# Side-chain swaps in a minibinder against primosomal replication protein N

The site considered here on primosomal replication protein N poses a mixed chemical problem. One part is a strand and turn bearing arginine, leucine, threonine and proline, while the other is a polar loop rich in arginine and lysine. A binder must accommodate both nonpolar surface and positive charge, and compensate for the water it displaces from polar groups.

The target sequence is: MGQNQLLLSGQLVELEPRRLTPAGVPVVAGILRHESRQLESGLDRDVLCEVPVVAVGDMAKMLEIVKPGTKIVVNGFVAARNKRSRTLVLHIQTLSILEGNENGFQTETS

The starting design, a 75-residue minibinder, is: GSKKRKLKAKVIVDDEDFDEEDKKLARKIARLMRKEIKKNGPPLEKFSPKAIKLGNELGKRMGAVSTFEYYEVEE

Co-folded model of the target and the binder:
Amino acid sequence: MGQNQLLLSGQLVELEPRRLTPAGVPVVAGILRHESRQLESGLDRDVLCEVPVVAVGDMAKMLEIVKPGTKIVVNGFVAARNKRSRTLVLHIQTLSILEGNENGFQTETS
Amino acid sequence: GSKKRKLKAKVIVDDEDFDEEDKKLARKIARLMRKEIKKNGPPLEKFSPKAIKLGNELGKRMGAVSTFEYYEVEE
């Protein structure tokens, strides 16, 4: 088995309406905006990117109730949008909501 | 009943890369789903085993999960 796991934090900036497979399995797609500083060749570099994400089944149910703008941490695998595309999508396998809802006013966390 | 609402099925898979066989299969799936919505009415939890099988076939051809969007059409 090849390795394919991506851990990524970011802000859920877009969320598309839920879709269904013929089997009734929900599918939810969105955009995760990532910001970080990374060490590369001894130098700190700012990283800013938007990553297409998708969730299927129970994970789609979790993702669709996350308000846009919420900061989350996801783990999943990378796949092409389809086998004829070079566009990549992160398939979410796990999702955690980060404390501190800066986009929607931070709830007291102390 | 409701106020003249009808549900339609529409194949929404990444379709910019469909070849002729993908399009034929997608149309076949859409027709089958529309018939099932008409017969069973909304809301529809899942489609028939035949629709599921064809959806899986399209997904294999595309290397992606086949999804379908359906919506209410007023009037």

All structures and binding effects described here come from computation, not measurement. Each step makes several swaps in the running best and is compared with it.

## Gly55 to Ser and Ser66 to Pro

Predicted binding after Gly55 to Ser and Ser66 to Pro is better than that of the starting design. In the binder's second helix, Ser55 rests against target Pro22, which glycine only grazed, so the small side chain may fill a gap. Loop position 66 stays marginal to target Thr21 and Pro22, though proline could stiffen the backbone. Elsewhere, binder Asp14 gains a salt bridge to target Arg19, while binder Asp22 loses one to target Arg84. Both swaps are carried forward.

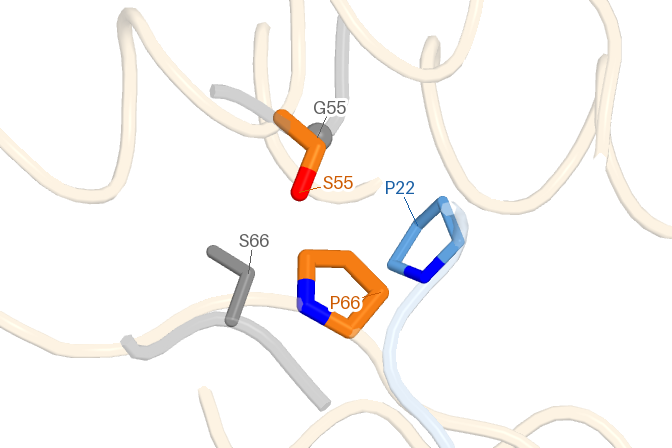
Ser66 to Pro and Gly55 to Ser with target Pro22, the old binder laid onto the new pose; old side chains are gray, new ones orange and target residues blue. Dashes in these pictures mark polar contacts in a single prediction; a bond that most other predictions lack is treated as absent in the text.

## Phe18 to Met, Ser55 to Ala and Met62 to Glu

With Phe18 to Met, Ser55 to Ala and Met62 to Glu, binding is expected to decrease. Glu62 forms a salt bridge with target Lys83, but gives up methionine's backbone pairing there and its packing against target Asn82 and Arg84. Position 18 also loosens from Asn82, while Ala55 still meets target Pro22. The new charge pair apparently cannot repay these losses.

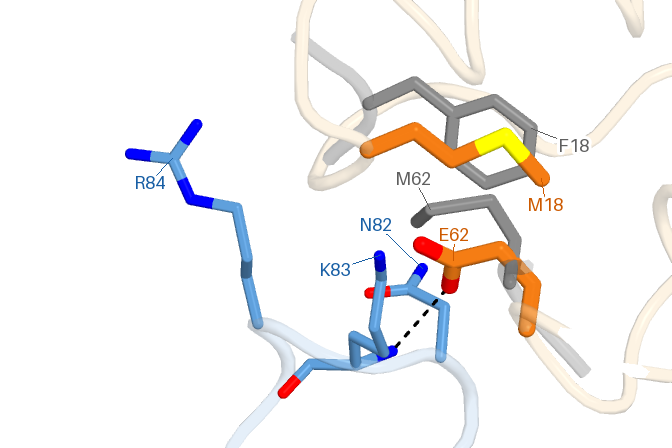
Met62 to Glu and Phe18 to Met beside target Asn82, Lys83 and Arg84.

## Glu45 to Arg and Glu69 to Arg

For Glu45 to Arg and Glu69 to Arg, the prediction is reduced binding. Loop position 45 loses its faint contact with target Ala23 and Gly24. On the binder's second strand, Arg69 still lies against target Arg19 but now brings a like charge close to it, making repulsion a plausible cause.

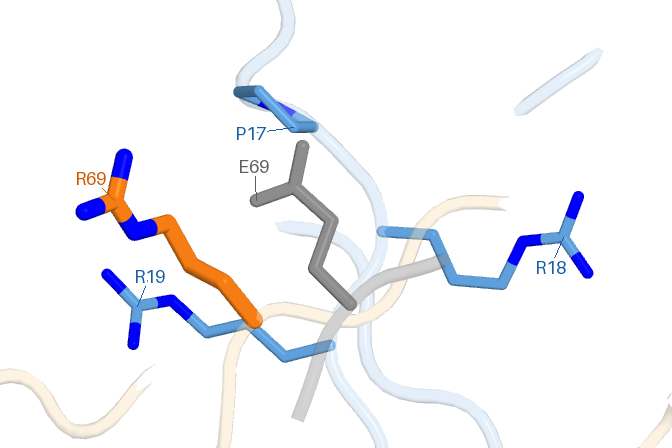
Glu69 to Arg beside target Pro17, Arg18 and Arg19.

## Phe47 to Arg and Thr67 to Arg

Here Phe47 to Arg and Thr67 to Arg sharply lower predicted binding. Previously, Phe47 covered target Pro22 from a loop and bonded to its backbone, while strand residue Thr67 lay against target Arg19 and Leu20. The variant cannot be placed reliably, so a mismatch between arginine and these nonpolar or positive neighbours is only an inference.

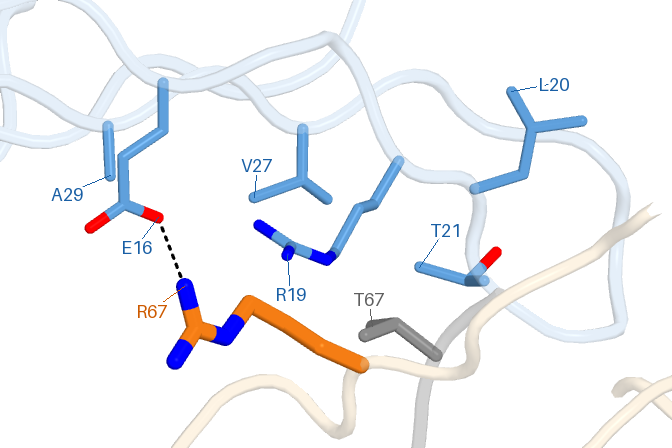
Thr67 to Arg with target residues including Arg19, Leu20, Thr21 and Val27.

## Phe47 to Tyr, Met62 to Arg and Val65 to His

Modelled binding after Phe47 to Tyr, Met62 to Arg and Val65 to His is far worse than that of the running best. No dependable complex emerges. The swaps alter residues that met target Pro22, the basic loop and, lightly, Thr21, respectively. Arginine may be unwelcome beside target Lys83 and Arg84, but its share cannot be separated.

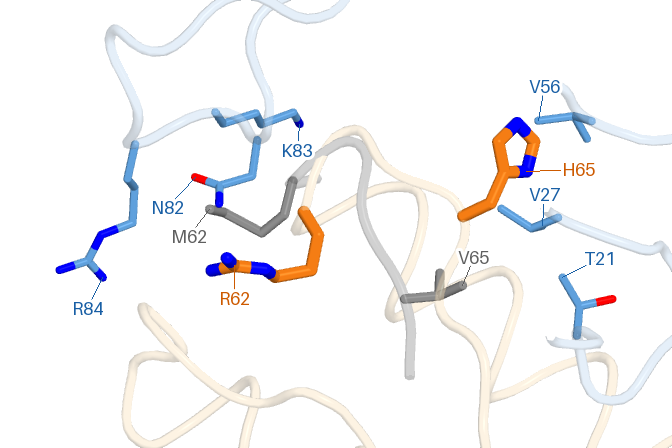
Met62 to Arg and Val65 to His with target residues including Thr21, Asn82, Lys83 and Arg84.

## Phe18 to Tyr, Glu45 to Lys and Ala64 to Tyr

Once Phe18 to Tyr, Glu45 to Lys and Ala64 to Tyr are introduced, binding is expected to fall. Tyr18 keeps the contact with target Asn82, and the other swapped positions remain peripheral. Binder Met62, however, loses its backbone hydrogen bond to target Lys83, perhaps because added bulk nearby shifts its loop.

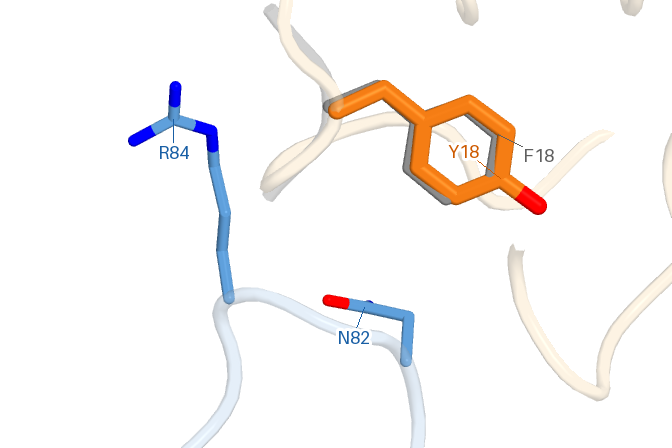
Phe18 to Tyr beside target Asn82 and Arg84.

## Ile12 to Val, Phe18 to Leu and Glu69 to Gly

The prediction for Ile12 to Val, Phe18 to Leu and Glu69 to Gly is greatly reduced binding. Every side chain shrinks: strand positions 12 and 69 nearly lose target Arg19, and Leu18 only brushes target Asn82. Thinner packing probably contributes, and flexible glycine may also destabilize the strand.

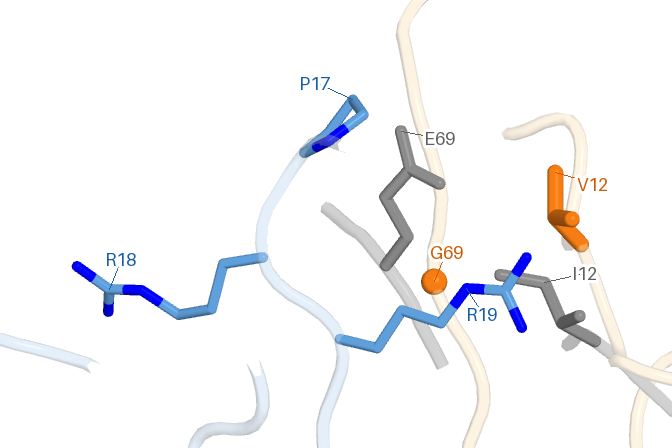
Glu69 to Gly and Ile12 to Val beside target Pro17, Arg18 and Arg19.

## Met33 to Ile and Pro66 to Ile

Here Met33 to Ile and Pro66 to Ile lower computed binding. Direct contacts hardly change, with position 33 in the first helix still against target Pro22 and position 66 still marginal. The cost may be indirect, since binder Phe47 loses its backbone bond to Pro22 and binder Lys46 leaves target Ala23.

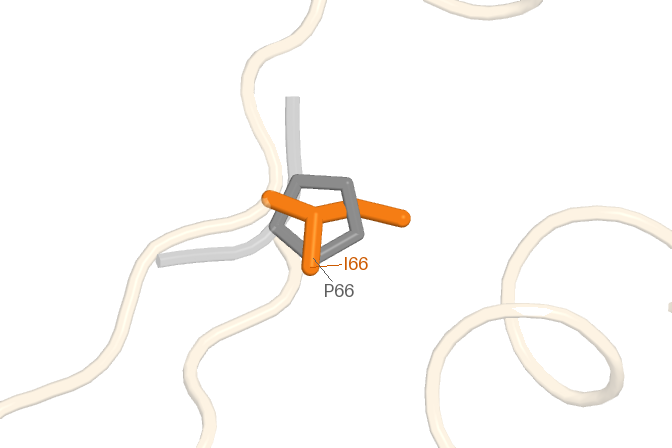
Pro66 to Ile, with no target residue close enough to be drawn.

## Ser55 to Leu, Gly63 to Tyr and Tyr70 to Met

Predicted binding after Ser55 to Leu, Gly63 to Tyr and Tyr70 to Met is far worse than that of the running best. Ser55 had adjoined target Pro22, Gly63 had skimmed target Arg81, and Tyr70 had covered target Leu20. Crowding at the formerly small positions is conceivable, but there is no trustworthy bound structure to confirm it.

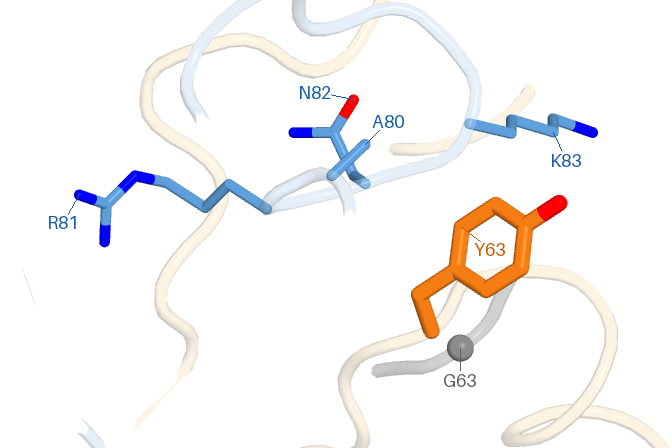
Gly63 to Tyr with target Ala80, Arg81, Asn82 and Lys83.

## Met62 to Tyr and Phe68 to Ile

With Met62 to Tyr and Phe68 to Ile, binding is expected to decrease. Tyr62 touches target Asn82 and Lys83 but lacks methionine's backbone bond to Lys83 and its contact with target Arg84. Ile68 preserves the strand pairing with target Leu20 while releasing target Thr21. A rigid ring may follow the basic loop less well than flexible methionine.

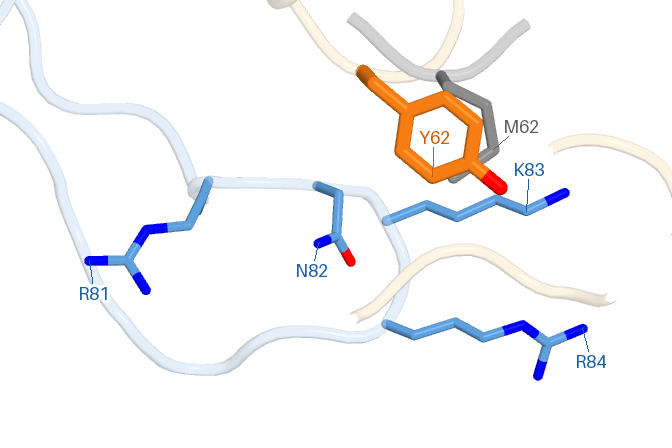
Met62 to Tyr beside target Arg81, Asn82, Lys83 and Arg84.

## Met62 to Gln and Pro66 to Phe

For Met62 to Gln and Pro66 to Phe, the prediction is a large loss of binding. Glutamine puts a polar amide where methionine lay along target Asn82 to Arg84, and phenylalanine adds bulk near target Thr21 and Pro22. Either could disturb the fit, but the binder's placement is too uncertain to reveal new contacts.

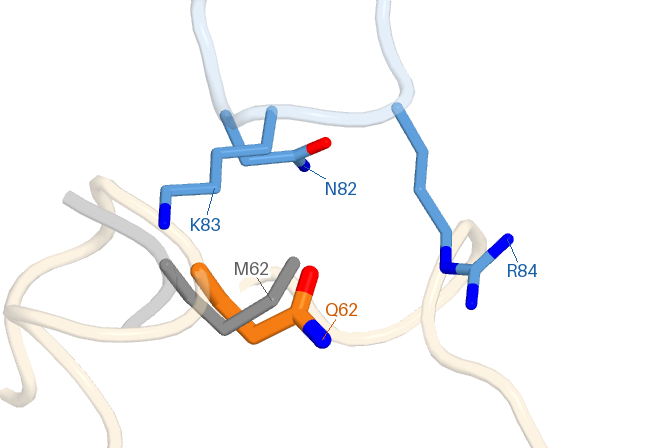
Met62 to Gln with target Asn82, Lys83 and Arg84.

## Asp14 to Leu and Asp17 to Asn

Here Asp14 to Leu and Asp17 to Asn lower predicted binding. These loop aspartates formed salt bridges with target Arg19 and Arg81, respectively. Both bridges disappear, although Asn17 keeps a backbone hydrogen bond to target Arg84. The result suggests that acidic residues are useful opposite the target's arginines.

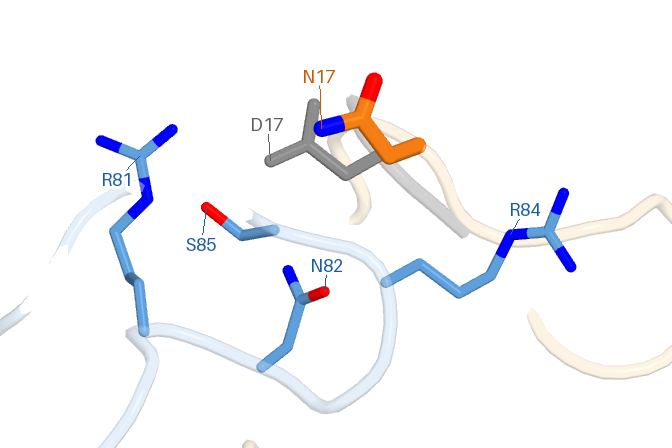
Asp17 to Asn beside target Arg81, Asn82, Arg84 and Ser85.

## Pro66 to Val, Phe68 to Val and Glu69 to Gln

Predicted binding after Pro66 to Val, Phe68 to Val and Glu69 to Gln is far better than that of the running best. Val66 remains peripheral. Val68 keeps the backbone bond and packing with target Leu20, and although it releases target Thr21, binder Val65 and Thr67 now close against that residue. Position 69 moves from target Arg19 to Pro17. Valine favors extended backbones, so the strand may settle better alongside the target. All three swaps are carried forward.

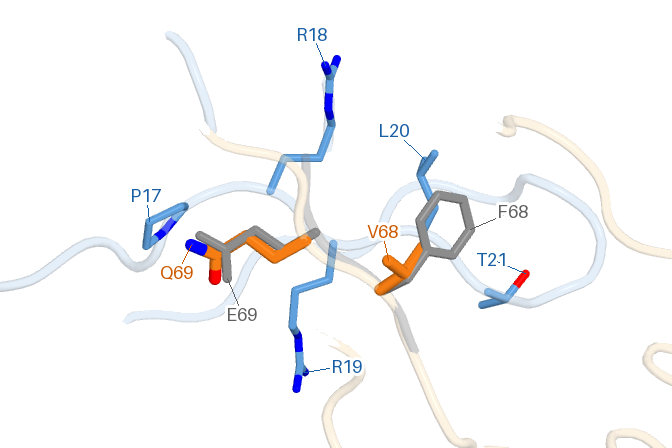
Phe68 to Val and Glu69 to Gln beside target Pro17 through Thr21.

## Phe47 to Tyr and Thr67 to Glu

Once Phe47 to Tyr and Thr67 to Glu enter the new running best, binding is expected to drop steeply. Tyr47 still covers target Pro22 but loses the backbone bond. Glu67 gains a salt bridge to target Arg19 while leaving target Leu20 and Thr21, and binder Val65 and Val68 also lose packing there. Charge pairing seems a poor substitute for this close fit.

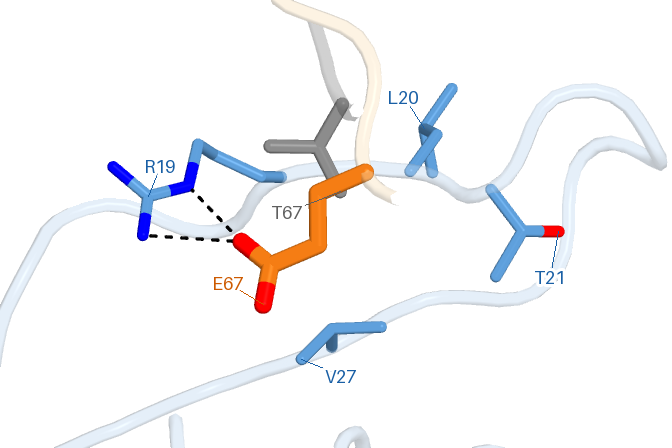
Thr67 to Glu beside target Arg19, Leu20, Thr21 and Val27.

## Met33 to Tyr, Ser55 to Trp and Gln69 to Tyr

The prediction for Met33 to Tyr, Ser55 to Trp and Gln69 to Tyr is much weaker binding. Met33 and Ser55 both bordered target Pro22, and Gln69 met target Pro17. Aromatic rings may overfill the space around Pro22, although no reliable arrangement of the complex is available to show it.

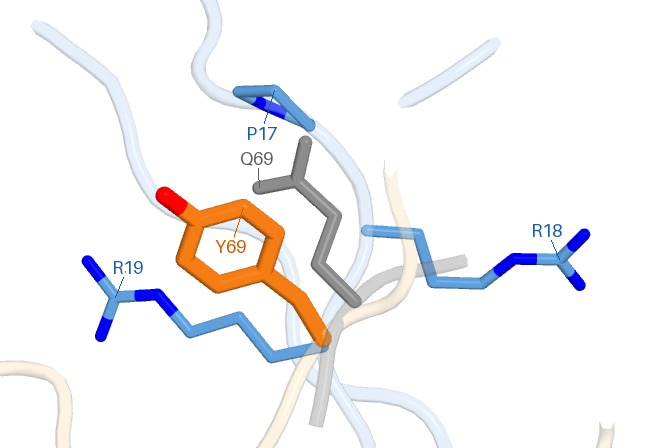
Gln69 to Tyr with target Pro17, Arg18 and Arg19.

## Phe18 to Leu, Phe47 to Leu and Ala51 to Val

Here Phe18 to Leu, Phe47 to Leu and Ala51 to Val greatly lower modelled binding. The leucines retain the contacts with target Asn82 and Pro22, and Val51 meets Pro22 more fully than alanine, so local contacts do not explain the result. A wider shift may matter, as binder Met62 loses its backbone bond to target Lys83 and its packing against target Arg84.

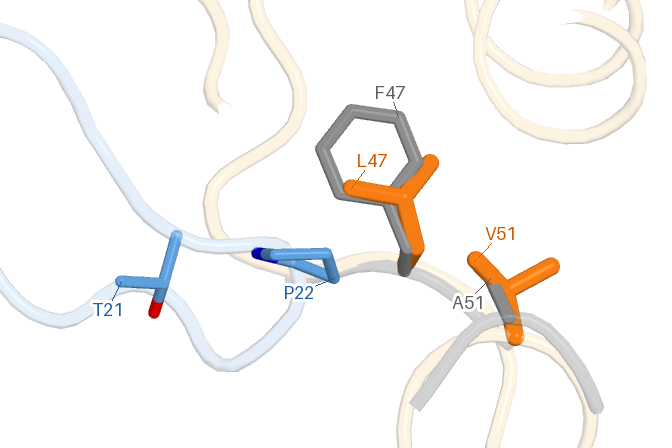
Phe47 to Leu and Ala51 to Val beside target Thr21 and Pro22.

## Asp17 to Tyr, Ser55 to Leu and Thr67 to Trp

Computed binding after Asp17 to Tyr, Ser55 to Leu and Thr67 to Trp is far worse than that of the running best. Tyr17 turns glancing contacts with target Arg84 and Ser85 into packing, Leu55 stays on target Pro22, and Trp67 additionally reaches target Val27. Yet binder Phe47 loses its backbone bond to Pro22, and binder Phe18 and Lys46 lose packing, suggesting that the bulk displaces existing contacts.

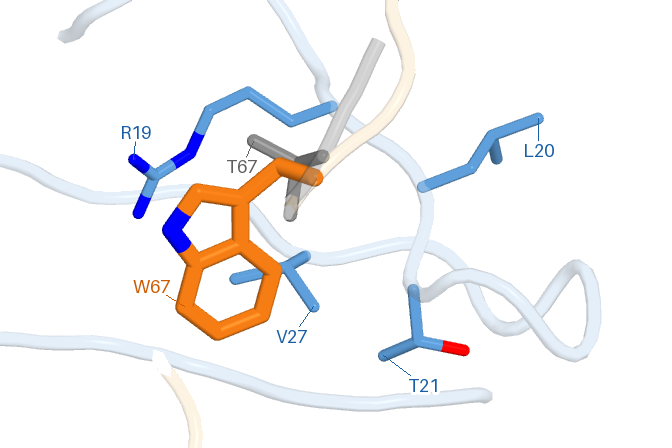
Thr67 to Trp beside target Arg19, Leu20, Thr21 and Val27.

## Asp17 to Gln, Thr67 to Leu and Val68 to Trp

With Asp17 to Gln, Thr67 to Leu and Val68 to Trp, binding is expected to decrease. Gln17 adds a hydrogen bond to target Asn82, and Trp68 one to the backbone of target Thr21. However, Leu67 exchanges target Leu20 for Val27, and binder Gln69 leaves target Pro17. Compact, beta-branched residues may suit positions 67 and 68 better.

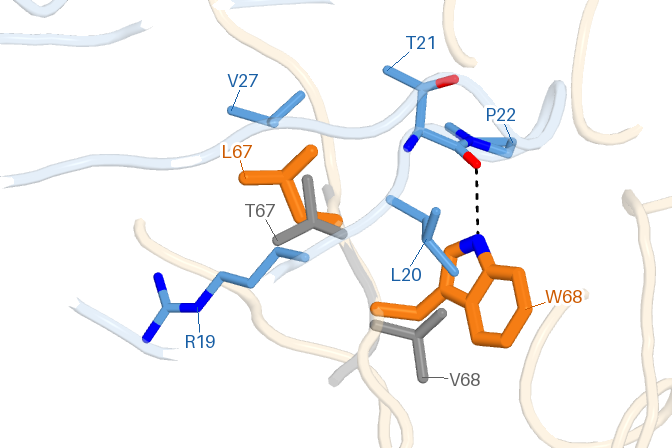
Thr67 to Leu and Val68 to Trp beside target Arg19 through Pro22 and Val27.

## Asp19 to Tyr and Tyr70 to Trp

For Asp19 to Tyr and Tyr70 to Trp, the prediction is sharply reduced binding. Binder position 19 trades its salt bridge with target Arg84 for packing against target Lys83, and Trp70 scarcely reaches target Leu20, which tyrosine covered. Binder Met62 also loses its backbone bond to Lys83, so both parts of the interface appear to suffer.

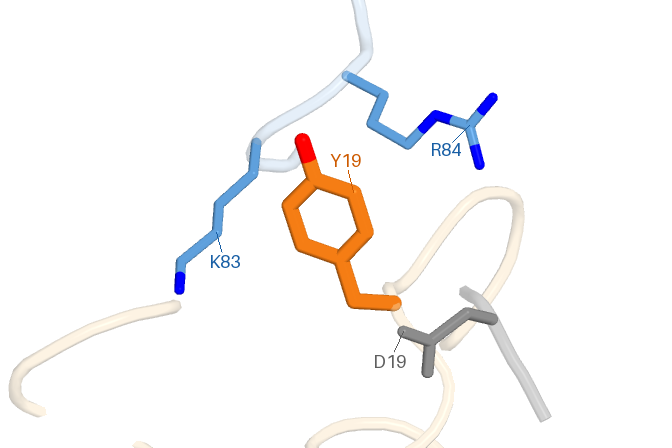
Asp19 to Tyr beside target Lys83 and Arg84.

## The design with Ser55, Val66, Val68 and Gln69

The best design overall differs from the start by Gly55 to Ser, Ser66 to Val, Phe68 to Val and Glu69 to Gln. Its predicted binding is far better, and its interface is modelled with confidence.

Its sequence is: GSKKRKLKAKVIVDDEDFDEEDKKLARKIARLMRKEIKKNGPPLEKFSPKAIKLSNELGKRMGAVVTVQYYEVEE

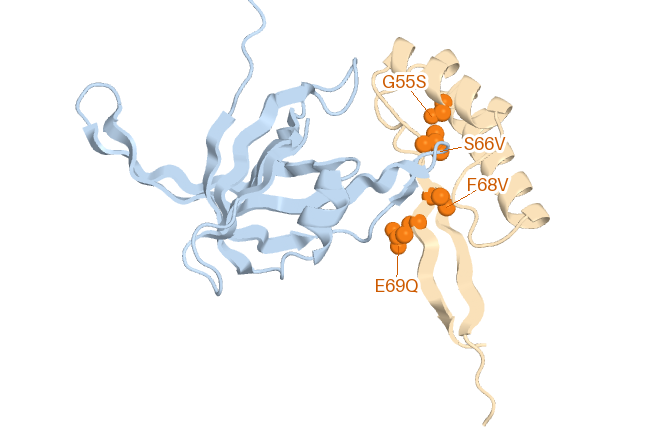
The whole final complex, with the target pale blue, the binder pale orange and side chains that differ from the start as orange spheres.

Because no swap is tested alone, preferences at single positions remain inferences. Along target Pro17 to Thr21, the predictions favor a compact, beta-branched binder segment from Val65 to Val68, with Val68 paired to the backbone of target Leu20. Beyond it, neutral Gln69 meets target Pro17 and aromatic Tyr70 covers Leu20. Around target Pro22, they favor a largely nonpolar enclosure of binder Met33, Phe47 and Ile52, completed by a small serine at position 55.

At the target's basic loop, the predictions favor flexible, nonpolar Met62 and aromatic Phe18 on the binder. Acidic binder residues supply the countercharge: Asp19 and Asp22 pair with target Arg84, and Asp14 with target Arg19, against which binder Ile12 also rests.

The predictions disfavor added positive charge near the target's basic residues, removal of the loop aspartates, bulky side chains at binder positions 55 and 67, and the tested replacements of Phe47 and Met62. Above all, they favor preserving the backbone hydrogen bonds to target Leu20, Pro22 and Lys83 over gaining new side-chain contacts at their expense.